Designing a minibinder against CoaBC

The target is the bifunctional phosphopantothenoylcysteine decarboxylase/phosphopantothenate--cysteine ligase CoaBC from Bacteroidota, an enzyme of coenzyme A biosynthesis. The site consists of exposed strand edges and neighbouring loops, which a 75-residue minibinder meets with strands of its own.

Target sequence, possibly a single domain: MLSTRNTGSFAGIKVLITAGPTREAIDPVRFISNHSTGKMGYAIAEEFCDRGAEVTLISGPVQVITQNPAIRVVPVTSAAQMYLACCQHFAENDIIVLSAAVADYTPKYVASQKIKKKDAQFSIELVKTVDIAAELGTRKQPGQRMIGFALETENELENATKKLYAKNLDMIVLNSLQDPGAGFGYDTNRITILNRDGLIKSFELKDKKEVASDIVNSIELPVLEQKEQYIFLS

Starting binder: RLYLRFTEVDDPDFEPDDGYASGARRSGSGPHLLIHFDDRDIDLDDLDRNGNYAYVSIPFDDGDPVVYRVELVDD

Folding the sequences together gives this model.
Amino acid sequence: MLSTRNTGSFAGIKVLITAGPTREAIDPVRFISNHSTGKMGYAIAEEFCDRGAEVTLISGPVQVITQNPAIRVVPVTSAAQMYLACCQHFAENDIIVLSAAVADYTPKYVASQKIKKKDAQFSIELVKTVDIAAELGTRKQPGQRMIGFALETENELENATKKLYAKNLDMIVLNSLQDPGAGFGYDTNRITILNRDGLIKSFELKDKKEVASDIVNSIELPVLEQKEQYIFLS
Amino acid sequence: RLYLRFTEVDDPDFEPDDGYASGARRSGSGPHLLIHFDDRDIDLDDLDRNGNYAYVSIPFDDGDPVVYRVELVDD
């Protein structure tokens, strides 16, 4: 619970982070999910803690772990569970980083028993999951900052700008796909950061730890820019 | 309505290696979506764009897997 409140630029700041995929149950053993490993969100959590923040990390099912006792991990499974956990913690946090890969769709009905083969054809009806960013954006208070994530696609800057305003976000991190040989699970990432004020900054492919530093620096900049941005850029 | 439709392939000449849902989309797309079905993952991004289908082998019973054509249907 307690962070190092007397150290770092985020001392006394509470941060809520979502990480990992969600799993949308089909039956007791089967589910819909994605390839997210949660590594990016966990790296961001560690970076905030290293800067003195108090971090709550709402995590879907992942294999990555943190041994940092200053990070409170709240494990969840489904998009609905992640949303409820977000709602429980939202009001008390100053910075909200929505880095989880939340499933867009969930089975309309969850079978109580493992589905058995009986028919030559069967179906799994899907409904949309809650849009966590949109819902939390309607609740954002003065002094709270919300950071969203999006994947880099064609026309993504225009779409990301729309998402910033539509979901009441302060910043969006555009995440790039890795090289074909890298795939999901790799330790590198390339991002572009869009601030609500129109600032756009692209970063090189980096280790996820360094990417987390870039993200947290970009969140920190309004506090530090009054004093430290006078350091020369080469 | 959006749903996944599984239709058993009952063709003795069927060659499933072309249609199995196992490939990864690595260009420009969003997160690759999986369906975890027993010990097999179905990647929704592998569905044929024009037909929105893939093939999956699902072991329901005593080691007799059933091959399904999986379609994403929006009607």

The binder's first strand pairs with the target's backbone from A120 to L126, and its second strand pairs with target F31 and S33. All structures and changes in binding described here come from computation, not experiment. Each variant is made from the current lead, the best design so far, and its swaps are kept only if it improves on that lead. Swaps always name binder residues.

1. L2→M changes a first-strand leucine resting on target Y105 and L126, and F37→Y changes a second-strand ring lying against target R30. What is the predicted consequence for binding? Result: Essentially unaltered binding. Both new residues keep those partners, although binder D38 loses its salt bridge to target R30. These conservative swaps probably offer much the same packing surface.

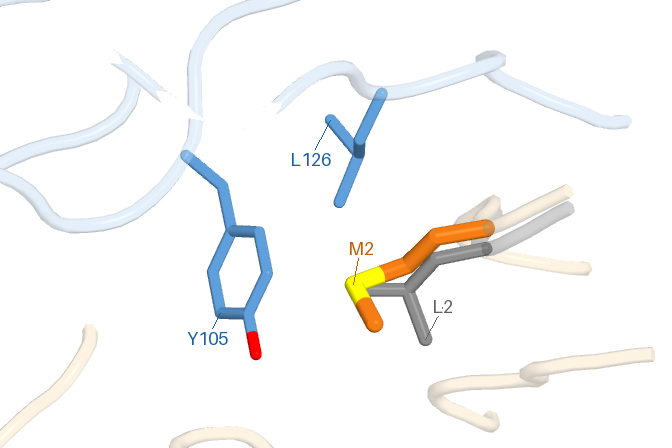
L2→M beside target Y105 and L126, with the old side chain gray, the new one orange and target residues blue. These views use one predicted model apiece and draw its polar contacts as dashes; the text follows the consensus of the predictions, so the two can differ.

2. Binder loop residue S29 only grazes target T153, while F60, in another loop, leans on target K116 and K117. Do S29→L and F60→H reduce affinity? Result: No, predicted affinity seems steady. L29 reaches target L177, and H60 keeps K117 but lets go of K116. A small gain may offset a small loss.

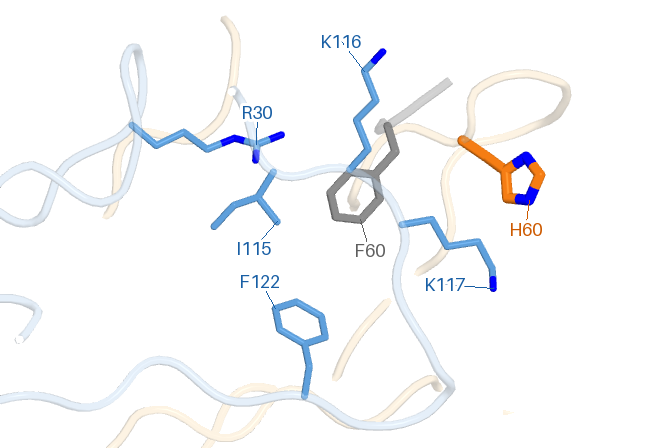
F60→H with target R30, I115, K116, K117 and F122.

3. L33→Q replaces a loop leucine that just brushes target S33, and F60→W replaces the ring beside target K116 and K117. Which binds more tightly, this variant or the current lead? Result: The variant is predicted to, and it becomes the current lead. Q33 meets target A103 and D104, hydrogen-bonding to the D104 backbone. W60 keeps both lysines and adds target I115 and F122, while binder D43 loses its hydrogen bond to target H35. The broader ring and the new polar contact could both help, but their shares cannot be separated.

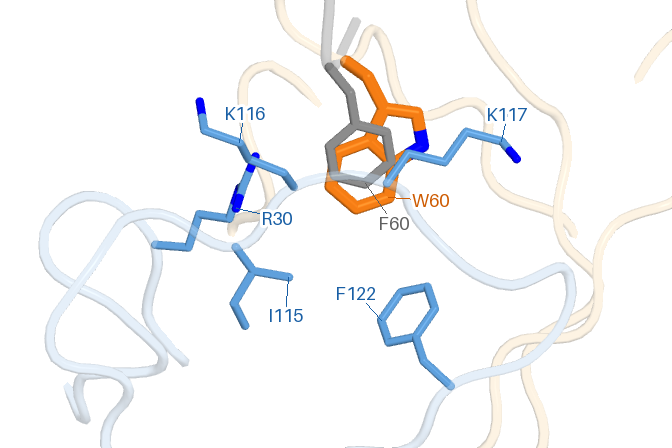
F60→W with target R30, I115, K116, K117 and F122.

4. Binder R5, in the first strand, lies along target Q121, and loop residue P31 touches target N34, A101 and F184. Would a variant with R5→N and P31→V bind better or worse than the current lead? Result: Neither; it is expected to bind about the same. N5 makes little contact, V31 trades target A101 for L151, and binder Q33 loses its hydrogen bond to target D104. That bond and the arginine therefore seem dispensable here.

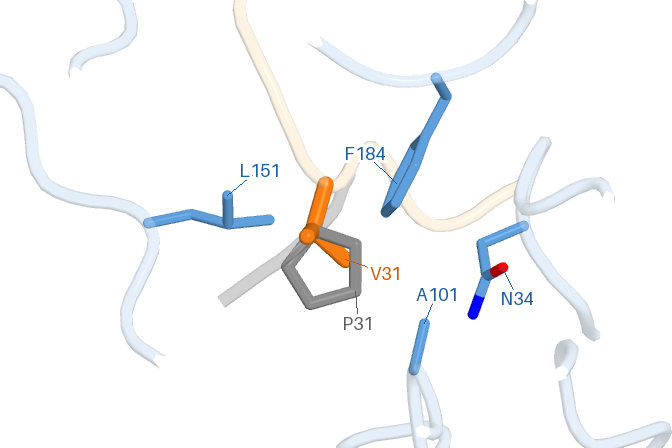
P31→V with target N34, A101, L151 and F184.

5. L2→E replaces the leucine on target Y105 and L126, and L34→D replaces a second-strand leucine covering target S33, N34 and H35. Is the effect on affinity enhancing, neutral or detrimental? Result: Detrimental, as modelled. Backbone pairing survives, and E2 and D34 hydrogen-bond to Y105 and H35 respectively. However, packing against L126 and S33 through H35 disappears, as does binder R1's salt bridge to target E125. The new bonds probably cannot repay the lost packing and the cost of drawing carboxylates out of water.

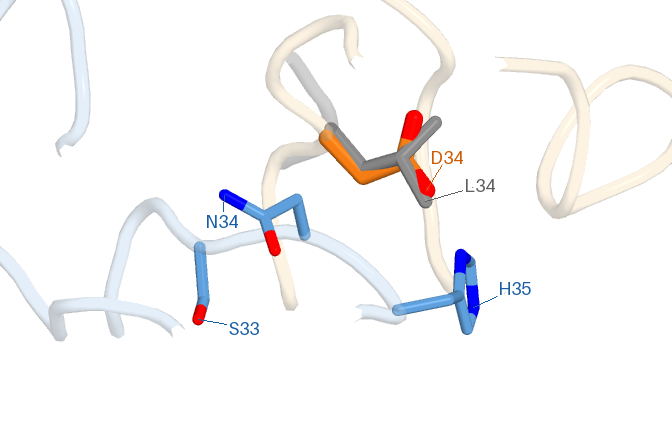
L34→D with target S33, N34 and H35.

6. Binder Y3, in the first strand, rests on target E125, and V66, in the fifth, touches target K117. What do Y3→R and V66→Q mean for binding? Result: Predicted binding is about unchanged. R3 keeps E125 and hydrogen-bonds to target S123, but Q66 scarcely reaches K117 and binder Q33 loses its hold on target D104. The gains and losses may cancel.

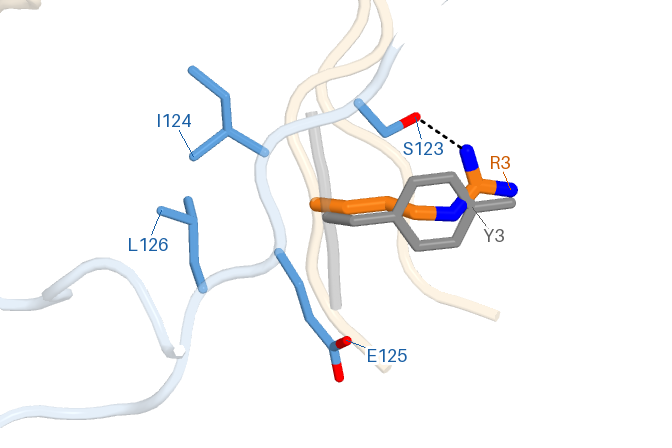
Y3→R with target S123, I124, E125 and L126.

7. Binder L34 sits against target S33, N34 and H35, whereas D48, in the second helix, has no lasting target contact. Do L34→I and D48→R reduce affinity? Result: No, predicted affinity rises greatly, and this variant becomes the current lead. I34 keeps the backbone bond to S33 and rests on H35, R48 merely skims target Y105, and binder F37 gains target I124. These modest changes do not explain so large a gain. Isoleucine's preference for strands may steady the pairing, or the charge reversal may help this acidic binder, but neither swap is tested alone.

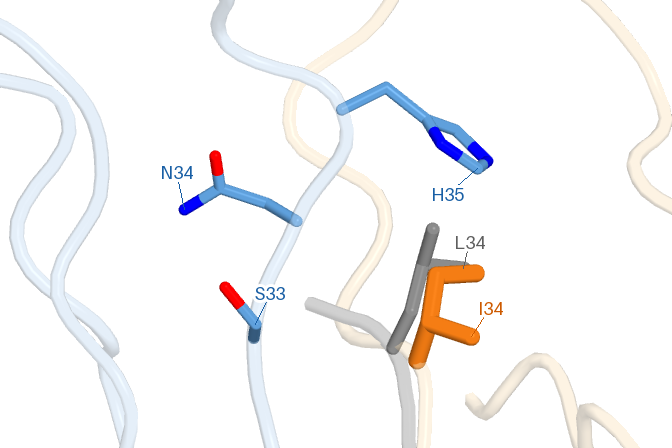
L34→I with target S33, N34 and H35.

8. I34→L restores leucine beside target H35, and H36→Y replaces a second-strand histidine that pairs with and lies against target F31. Which binds more tightly, this variant or the current lead? Result: The current lead, by prediction. L34 keeps isoleucine's contacts, while Y36 adds contact with target S33 and a hydrogen bond to target H35. The contacts do not account for the decline, which could reflect leucine's weaker strand preference or the bulkier ring.

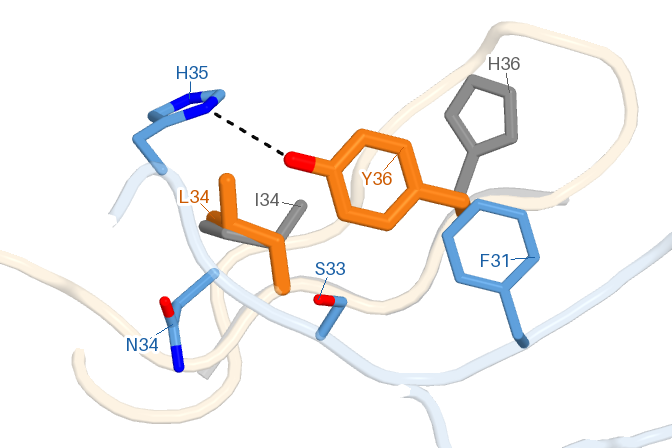
H36→Y and I34→L with target F31, S33, N34 and H35.

9. In a binder loop, G30 lies at the fringe of target L151 and L177, and P31 rests on L151. Would a variant with G30→P and P31→D bind better or worse than the current lead? Result: Neither; computed binding is about the same. P30 settles against target S36 and L151, and D31 still touches L151. This loop appears to tolerate quite different side chains.

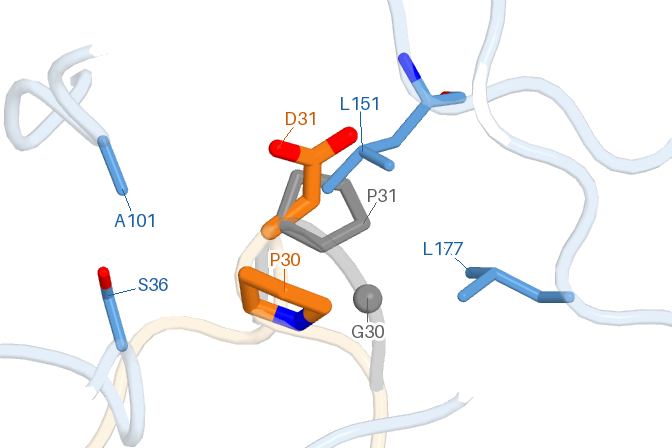
G30→P and P31→D with target S36, A101, L151 and L177, the old binder overlaid on the new pose.

10. G30→P alters the glycine near target L151 and L177, and H36→Y alters the histidine on target F31. Is this pair enhancing, neutral or detrimental? Result: Detrimental to predicted affinity. P30 touches target L177, and binder P31 loses target L151. Y36 hydrogen-bonds to target H35 and the N34 backbone. Because G30→P is tolerated in variant 9 and H36→Y also appears in variant 8, tyrosine is the likelier cause, despite its extra bonds.

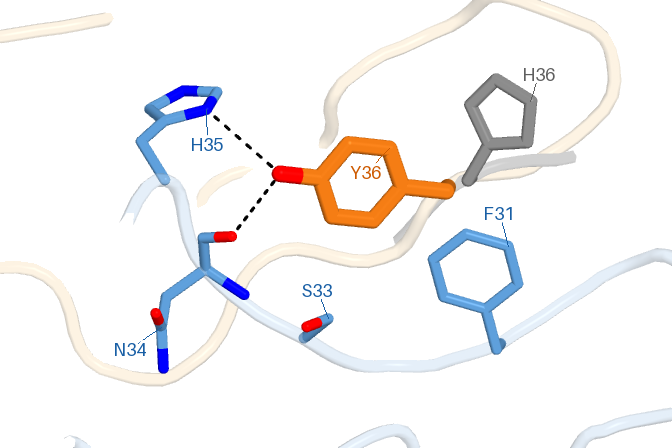
H36→Y with target F31, S33, N34 and H35.

11. Binder L2 contacts target Y105 and L126, while I34 pairs with target S33 and touches H35. What is the consequence of L2→E with I34→P? Result: Greatly reduced binding is predicted. E2 hydrogen-bonds to Y105 but loses side-chain contact with L126, and P34 makes no stable target contact. Binder I35, F37 and D38 also lose their links to target I32, I124 and R30 respectively. Proline lacks a backbone NH and fits strands poorly, so it probably disrupts the second strand's pairing, on top of any cost from E2.

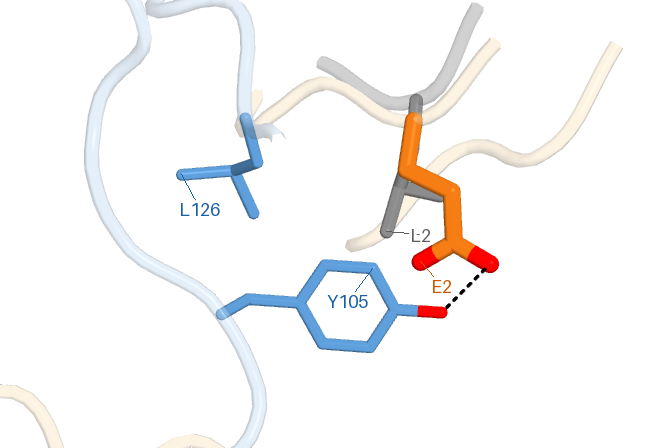
L2→E with target Y105 and L126.

12. Binder R1 opens the first strand with a salt bridge to target E125, and H36 lies on target F31. Do R1→Y and H36→F reduce affinity? Result: Yes, modelled affinity seems to decrease. Y1 gives up the salt bridge and hardly meets E125. F36 spreads onto target S33 and H35, but binder F37 loses target F122 and I124. The missing charge pair, a larger ring displacing its neighbour, or both may be responsible.

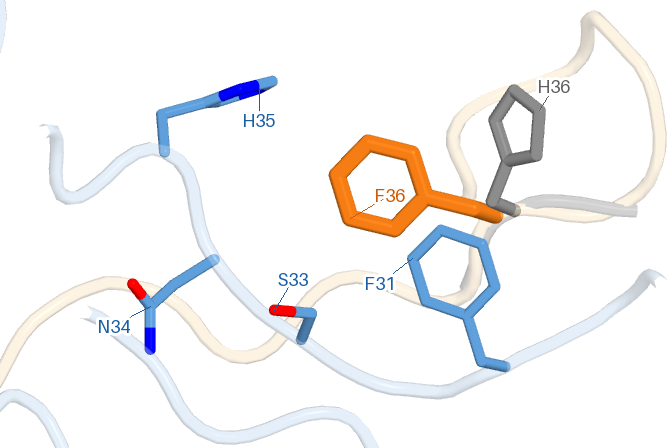
H36→F with target F31, S33, N34 and H35.

13. L2→E replaces the leucine against target Y105 and L126, and R5→T replaces the arginine along target Q121. Does this variant or the current lead bind more tightly? Result: The current lead is expected to. T5 keeps Q121 and hydrogen-bonds to target S123, but the side chains of binder E2 and L4 no longer cover L126. Binder R1 also sits near the like-charged target K108. Every variant carrying E2 fares worse, suggesting that this patch prefers a nonpolar partner.

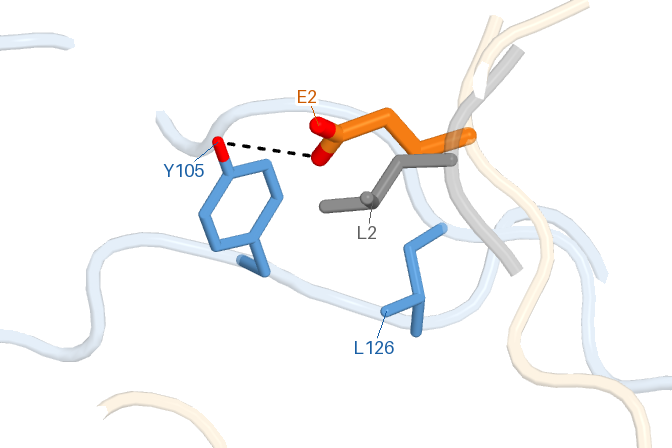
L2→E with target Y105 and L126.

14. Binder R5 contacts target Q121, and loop residue D38 forms a salt bridge with target R30. Would a variant with R5→T and D38→Y bind better or worse than the current lead? Result: Far worse, according to the prediction. T5 again bonds to target S123, Y38 exchanges the salt bridge for packing and a hydrogen bond with target K114, and binder F37 loses target F122. Removing an acid from this basic patch is a plausible cause. Still, variant 1 loses the bridge harmlessly while keeping the aspartate, and a cost from T5 cannot be excluded.

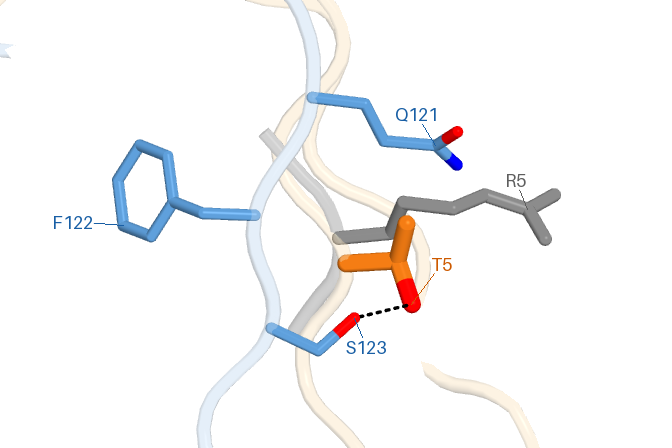
R5→T with target Q121, F122 and S123.

15. E8→D shortens a first-strand glutamate that pairs with target A120 and forms a salt bridge with target K117. S29→L replaces a loop serine in faint contact with target L177 and Y186. Is the effect enhancing, neutral or detrimental? Result: Detrimental to computed affinity. D8 keeps A120 but loses the bridge, L29 only brushes target Y105 and L126, and binder Q33, I35 and F37 shed contacts. Since S29→L is tolerated in variant 2, aspartate's shorter reach is the likelier cause, though the loop also seems to shift.

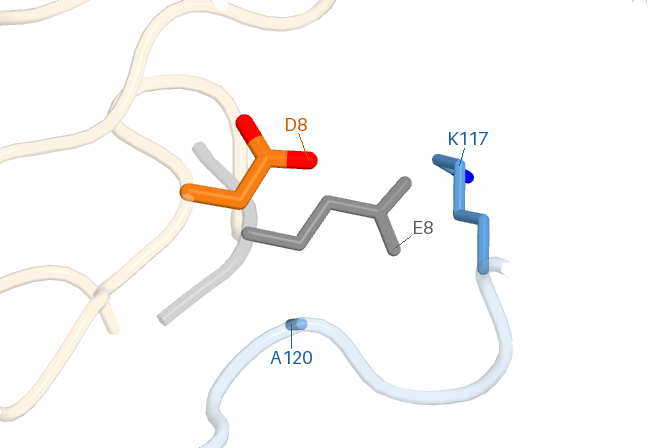
E8→D with target K117 and A120.

The best design overall is variant 7, which carries L33→Q, L34→I, D48→R and F60→W and is predicted to bind far better than the starting binder.

Final binder: RLYLRFTEVDDPDFEPDDGYASGARRSGSGPHQIIHFDDRDIDLDDLRRNGNYAYVSIPWDDGDPVVYRVELVDD

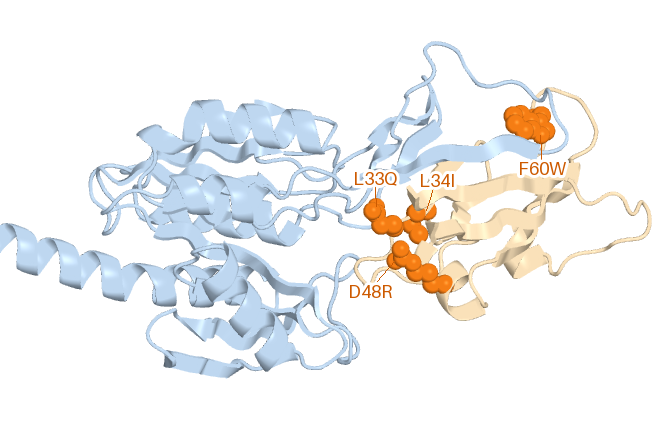
The whole final complex, with the target pale blue, the binder pale orange and side chains that differ from the start as orange spheres.

For this target, the predictions favor a binder that pairs with both strand edges: binder positions 2, 4, 6 and 8 along target L126 to A120, and positions 34 and 36 along target S33 and F31. They favor a nonpolar side chain at position 2, isoleucine at 34 and histidine at 36, with binder aromatics F6, F37, W60 and Y68 gathered around target F122. The preferred charges complement the target, with binder R1 facing E125, E8 reaching K117 and D38 near R30. Binder Q33 and R48 are worth retaining, though their benefit cannot be separated from that of W60 and I34. Positions 3, 30, 31 and 66 appear more forgiving.

The predictions disfavor variants with an acid at binder position 2 or 34, proline at 34, a larger ring at 36, a shorter acid at 8, or tyrosine in place of the charge at 1 or 38. Because the swaps come in pairs, each preference is an inference. Overall, the modelled interface rewards intact strand pairing, nonpolar packing and matched charges more consistently than extra side-chain hydrogen bonds.